Researcher: The target is an SDR family NAD(P)-dependent oxidoreductase from Prevotellaceae.

Target sequence: MNILIIGATSGIGKALFLKYANADNRIGIVGRRTNLLNELSQQYPSKTIVSKADVTNLNEIEQAINTLLKEFGHLDLAIMCAGVGDINATLDYAIERPAIDTNVVGWTYVIDRLYCIFEQQGYGHLVAITSAGGLRGEPAAPAYSATKAYQINYMEAIRKKAFRNGGCITVTDVRP

Starting minibinder: MIDLLAELIASSESERKIAIVETSGPSEDPPLIYVAVAKDGNVYVREAPSDDIEDVLEEAEEFLEEVE

The predicted pose of the binder on its target:
Amino acid sequence: MNILIIGATSGIGKALFLKYANADNRIGIVGRRTNLLNELSQQYPSKTIVSKADVTNLNEIEQAINTLLKEFGHLDLAIMCAGVGDINATLDYAIERPAIDTNVVGWTYVIDRLYCIFEQQGYGHLVAITSAGGLRGEPAAPAYSATKAYQINYMEAIRKKAFRNGGCITVTDVRP
Amino acid sequence: MIDLLAELIASSESERKIAIVETSGPSEDPPLIYVAVAKDGNVYVREAPSDDIEDVLEEAEEFLEEVE
Repeated sequence: MNILIIGATSGIGKALFLKYANADNRIGIVGRRTNLLNELSQQYPSKTIVSKADVTNLNEIEQAINTLLKEFGHLDLAIMCAGVGDINATLDYAIERPAIDTNVVGWTYVIDRLYCIFEQQGYGHLVAITSAGGLRGEPAAPAYSATKAYQINYMEAIRKKAFRNGGCITVTDVRP
Repeated sequence: MIDLLAELIASSESERKIAIVETSGPSEDPPLIYVAVAKDGNVYVREAPSDDIEDVLEEAEEFLEEVE
């Protein structure tokens, strides 16, 4: 498969990269941290394509996606793992804004772009890692929980949109 | 799908972990809904009993207790 993982440098995204790279796949990895991306790529150099991008920079993320799509020719699986959140006891806006910018603004652009790629292909599997923390408002992390509620609702809408467009795109919402 | 869930749960570094998965199914509504649980490096997956979130959450807690 040709696989794109956005947010591949830590956590779930890194684990998914290592799993899929250990099989017969080609993998595009996207993230902010060039050193960590290069470390992952060096473990599987013949099957990994690296692109640095911050999802909050729409030009960077668009260029990263376009580069990987050009190299692969098509995309089978895309996994959106990028996310930001922190405990916010004081409603400090410096904590809230990065969660909104990453988990909503950048995230929506990425999902929409990937959906359009798969729609043009007539097949593909679009996966977002959301959170069970989006099911209820969380007083410890109000922006984070709200952004995850946004993502859950958006993925439901995208799944229904894909169904009405002929059901050729698989849409998956994973809520750890 | 199961491979994806296995890596998600293993990467959490949790001894026990629950994930709810909604994916494309044969109808627009409801989706296919799965409950995944991890214990001791193993992943167990079960189809959810309904699309009611309270039923799904209850199933997830029961499933985690059942698996050894």

Modeller: All structures and outcomes here are computed predictions, with no experimental check.

Researcher: The binder's strand residue Glu22 pairs its backbone with the target's Asp173 and forms a salt bridge with Arg175. Is predicted binding diminished in the E22D variant?

Modeller: No, it is about the same, so the starting design stays. Asp22 keeps the backbone bond and salt bridge, though its charge sits near the target's acidic Asp173. The shorter acid seems adequate here.

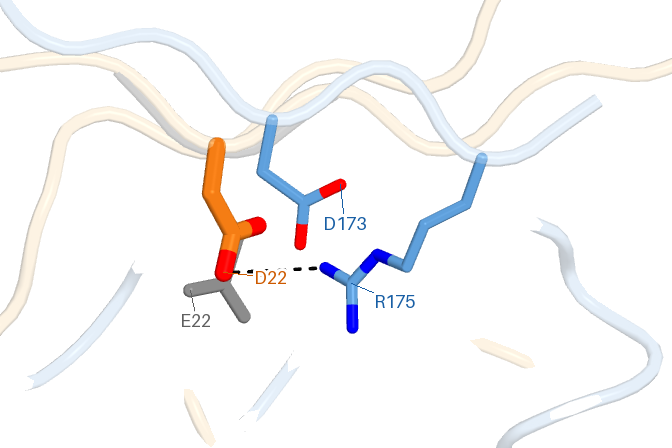
E22D beside the target's Asp173 and Arg175, with the old side chain gray, the new one orange and target residues blue. The close-ups each come from a single predicted structure, whose polar contacts are dashed; some don't hold up in repeat predictions, and the text doesn't count them.

Researcher: In a binder loop, Ser24 rests on the target's Thr170 and hydrogen-bonds to Val171, while Ser27 grazes Arg159 and Phe163. Would S24F/S27D be expected to raise or lower binding?

Modeller: Lower it sharply, most likely. The model cannot place this variant with confidence. Phenylalanine adds bulk and lacks serine's hydrogen-bonding hydroxyl, a plausible cause, but Asp27 may contribute.

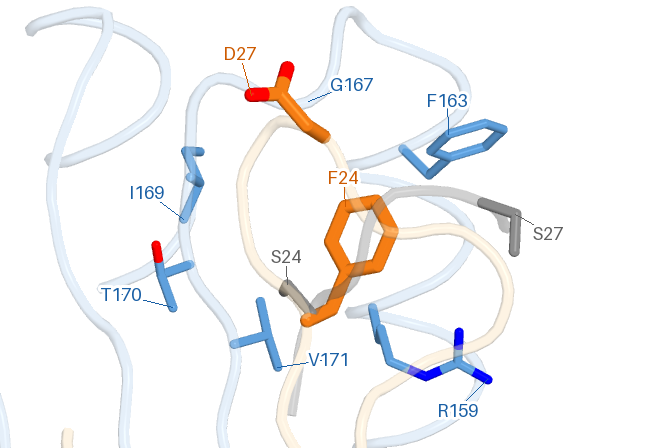
S24F/S27D with the target's Arg159, Phe163, Thr170 and Val171.

Researcher: On the binder's first helix, Glu7 lies against the target's Leu16 and forms a salt bridge with Lys19, and Ser11 brushes Ile12 and Ala15. What's E7L/S11Y likely to do to binding?

Modeller: Likely nothing, so neither change is kept. Leu7 still touches the target's Leu16, and Tyr11 meets Ile12 and Pro176. The added nonpolar contact may offset the lost salt bridge.

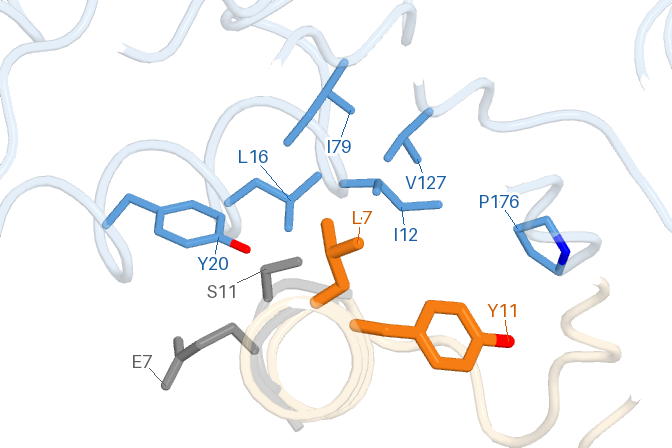
E7L/S11Y near the target's Ile12, Leu16 and Pro176, with the old binder overlaid on the new pose.

Researcher: The binder's strand residue Val21 sits against the target's Val174. Would V21N be a predicted gain or loss for binding?

Modeller: A large loss, with no reliable placement of the binder. Valine suits both a strand and a nonpolar neighbour, whereas polar asparagine probably suits neither.

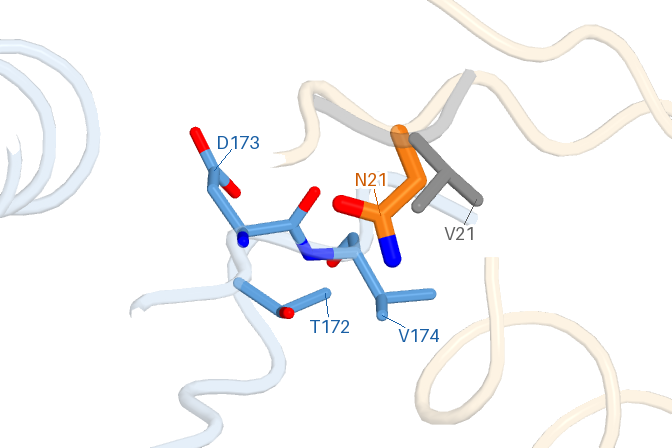
V21N with the target's Thr172, Asp173 and Val174.

Researcher: The binder's helical Leu8 nestles among the target's Ile12, Ile129 and Val174. Is modelled binding diminished in L8F/E22D, which also shortens the acid facing Arg175?

Modeller: No, it is essentially undiminished, and the starting design remains. Phe8 contacts the target's Ala15 and Leu16 instead, while Asp22 retains its backbone bond and salt bridge. The ring apparently trades one nonpolar patch for another.

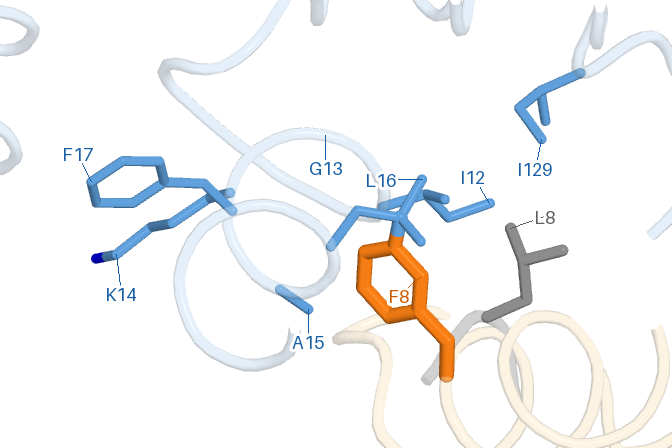
L8F among the target's Ile12, Ala15, Leu16 and Ile129.

Researcher: The binder's strand residue Ile20 pairs backbones with the target's Arg175 and leans on it, and loop residue Asp29 just reaches Lys160. Should I20D/D29W raise or lower binding?

Modeller: Lower it, most likely. Asp20 keeps those contacts and Trp29 lies on the target's Lys160, but the binder's Glu54 loses its salt bridge to Arg136. Position 20 may prefer a nonpolar side chain, though either change could be responsible.

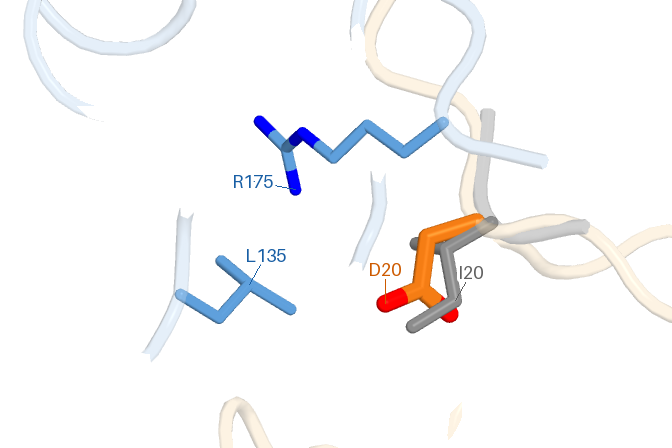
I20D beside the target's Leu135 and Arg175.

Researcher: What's E7L/I20L likely to do to binding? It replaces the binder residues facing the target's Lys19 and Arg175.

Modeller: Likely enhance it, making this the best design so far. Leu7 touches the target's Leu16 without the Lys19 salt bridge, and Leu20 holds on to Arg175. The binder's Glu22 and Pro30 now meet the target's Arg159, and its Ile53 moves from Leu135 to Ala132. Leucine may let the strand settle better, but this variant cannot separate the changes.

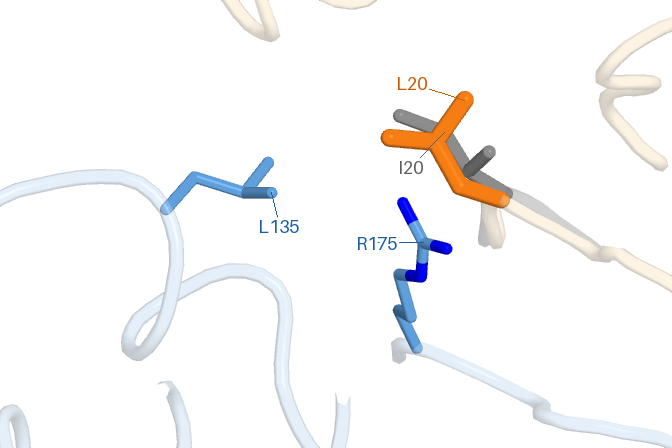
I20L beside the target's Leu135 and Arg175.

Researcher: On that design's strand, Ala19 skims the target's Val174, Arg175 and Pro176, and Leu20 lies along Arg175. Would A19Y/L20D be a predicted gain or loss?

Modeller: A loss. Tyr19 rests on the target's Val174 and Pro176, and Asp20 gains a salt bridge to Arg175, but the binder's Glu22 now sits near the like-charged Asp173. A new ion pair may not repay the loss of leucine's nonpolar surface, although the tyrosine could also be at fault.

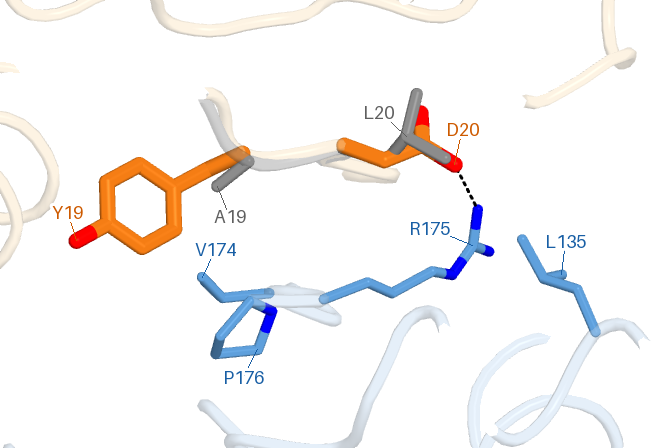
A19Y/L20D with the target's Leu135, Val174, Arg175 and Pro176.

Researcher: Glu54, on the binder's second helix, now has no lasting target contact. Is predicted binding diminished in the E54K variant?

Modeller: No, it is about level, and the change is dropped. Lys54 finds no steady partner either, which probably explains why reversing the charge matters so little.

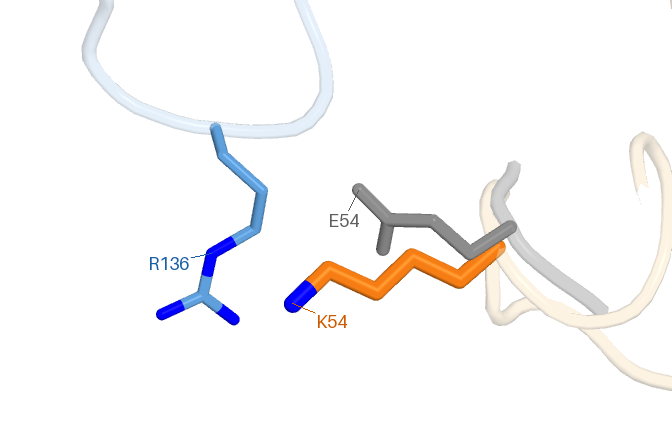
E54K near the target's Arg136.

Researcher: The binder's Glu22 now forms a salt bridge with the target's Arg159. Loop residue Glu28 bonds to Arg159 through its backbone, lies against Lys160, Phe163 and Arg164, and pairs with Arg164's charge. Would E22L/E28D be expected to raise or lower binding?

Modeller: Lower it, most likely. The binder shifts, and Leu22 keeps its backbone bond to the target's Asp173 but cannot form a salt bridge. Asp28 retains the Arg164 salt bridge with less packing. Lost charge or shorter reach could each hurt on this basic surface.

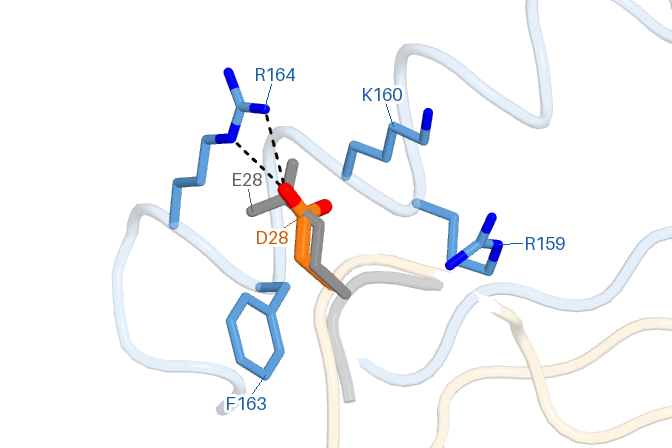
E28D with the target's Arg159, Lys160, Phe163 and Arg164.

Researcher: In the best design so far, the binder's Leu8 has no steady contact, and strand residue Thr23 touches and hydrogen-bonds to the target's Thr172. What's L8I/T23Q likely to do to binding?

Modeller: Likely enhance it, and both changes carry forward. Ile8 fits among the target's Ile12, Leu16, Ile129 and Val174, while Gln23 preserves the Thr172 bond. The binder's Leu4, Leu5 and Leu7 gain contacts too, suggesting a better-seated helix, though neither change is tested alone.

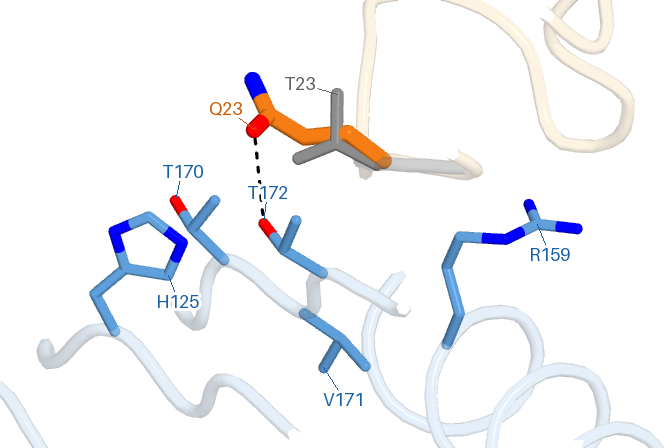
T23Q with the target's His125, Thr170 and Thr172.

Researcher: The binder's helical Leu4 lies against the target's Leu16 and Tyr20. Would L4M be a predicted gain or loss?

Modeller: A gain, and it becomes the best design so far. Met4 only brushes the target's Leu16, Lys19, Tyr20, Ile79 and Val127, while the binder's Asp51 picks up Leu135. These contacts don't explain the improvement.

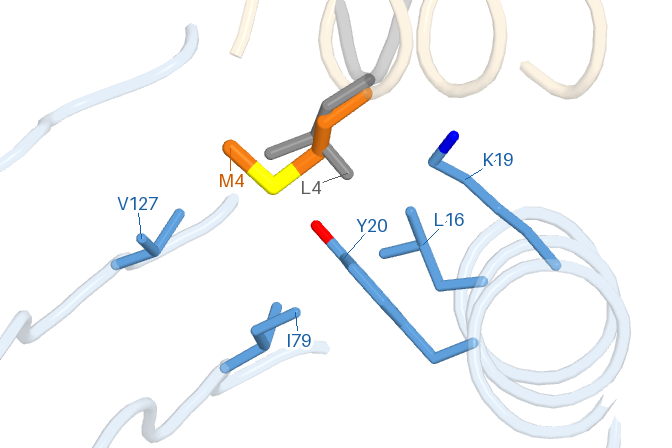
L4M among the target's Leu16, Lys19, Tyr20, Ile79 and Val127.

Researcher: The binder's helical Ile9 has no steady target contact, and Glu22 now bridges the target's Arg159 and Arg175. Is modelled binding diminished in I9F/E22D?

Modeller: Yes, greatly. Asp22 keeps both salt bridges and Phe9 finds no partner, but the binder's Met1 leaves the target's His125 and Thr172, and its Leu5 leaves Val174. Since E22D was tolerated earlier, the ring may be disturbing the helix, though the background differs now.

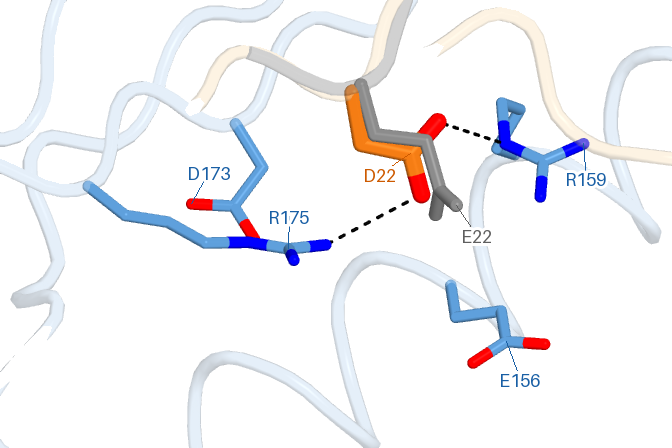
E22D with the target's Glu156, Arg159, Asp173 and Arg175.

Researcher: The binder's Leu20 now touches the target's Ala132 as well as Arg175. Should L20I raise or lower predicted binding?

Modeller: Lower it substantially. Ile20 keeps the target's Arg175 but misses Ala132. The binder's Met1 also loses its contacts, and its Arg16 no longer hydrogen-bonds to the target's Pro176. The side chains are isomers, so shape probably matters: isoleucine branches nearer the backbone.

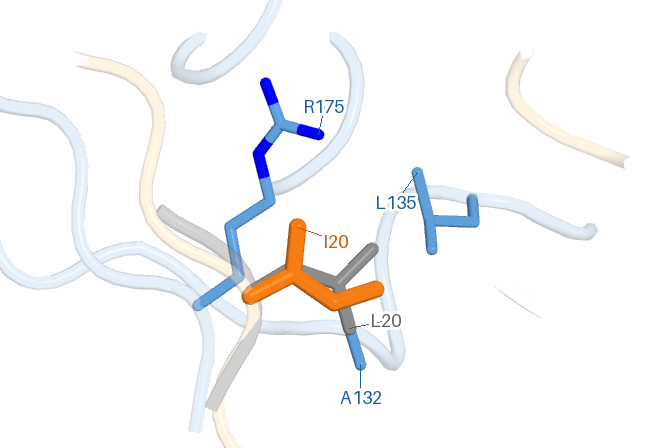
L20I with the target's Ala132, Leu135 and Arg175.

Researcher: What's L20D/E28A likely to do to binding? It replaces that same leucine and the binder glutamate paired with the target's Arg164.

Modeller: Likely diminish it severely, and the binder's position becomes uncertain. Nonpolar packing and a salt bridge are removed together, so their shares are unknown.

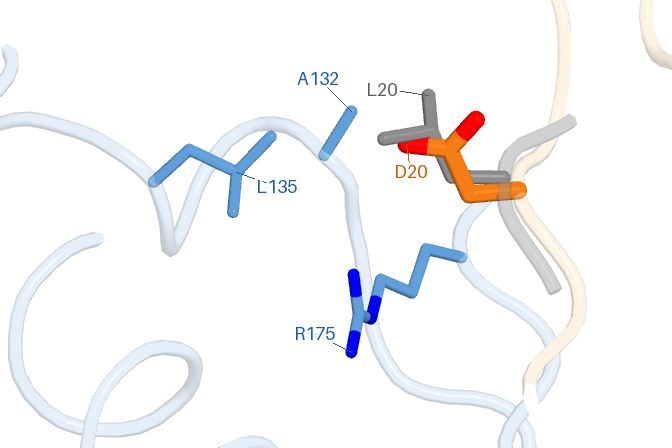
L20D with the target's Ala132, Leu135 and Arg175.

Researcher: The binder's loop residue Leu32 only grazes the target's Arg175. Would L32M be a predicted gain or loss?

Modeller: A large loss. Met32 makes no steady contact, and the binder's Met1 and Arg16 let go of the target's Thr172 and Pro176 respectively. Leucine may support the binder's own fold, but the contacts leave the cause unclear.

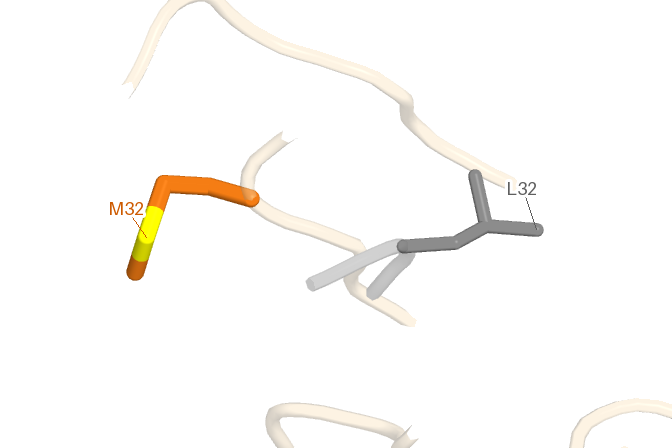
L32M with the old binder overlaid on the new pose and no target residue near enough to draw.

Researcher: The binder's loop residue Ser12 lightly touches the target's Ile12 and Pro176. Is predicted binding diminished in the S12F variant?

Modeller: Yes, diminished. Phe12 presses against both, but the binder loses its Arg16 bond to the target's Pro176 and its Asp51 contact with Leu135. The ring may displace more than it adds.

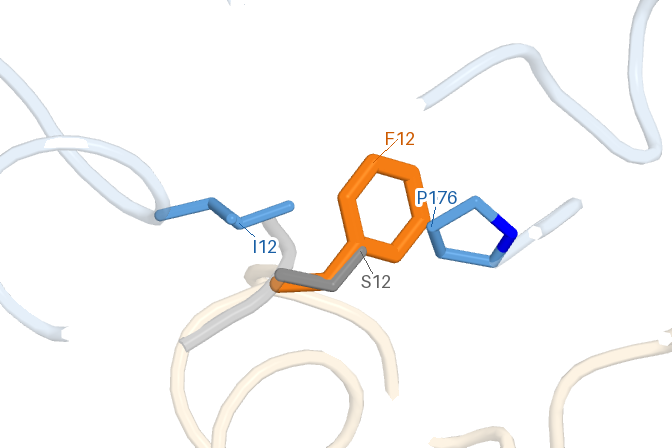
S12F beside the target's Ile12 and Pro176.

Researcher: Which design is best overall?

Modeller: The one carrying L4M/E7L/L8I/I20L/T23Q. It has a confidently modelled interface and is predicted to bind far better than the start.

Its sequence: MIDMLALIIASSESERKIALVEQSGPSEDPPLIYVAVAKDGNVYVREAPSDDIEDVLEEAEEFLEEVE

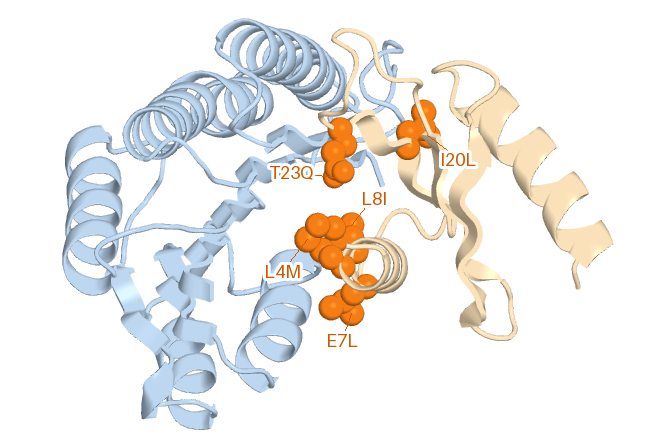
The final complex, with the target pale blue, the binder pale orange and side chains that differ from the start as orange spheres.

Researcher: What does this target want from a binder?

Modeller: The predictions favor backbone pairing from binder positions 20, 22 and 24 to the target's Arg175, Asp173 and Val171. Along that stretch they favor Leu20 reaching Ala132, Val21 over asparagine, glutamine or threonine at 23 bonding to Thr172, and a small Ser24.

They also favor a nonpolar helix face, with the binder's Leu5, Leu7 and Ile8 covering the patch around the target's Ile12, Leu16, Ile129 and Val174, and methionine over leucine at 4. Acids at binder positions 22 and 28 complement the target's Arg159, Arg175 and Arg164.

They disfavor isoleucine at binder position 20, methionine at 32 and phenylalanine at 12. Aspartate at 20, phenylalanine at 9 or 24, and removing the acid at 22 or 28 also look risky, though each appears only alongside another change.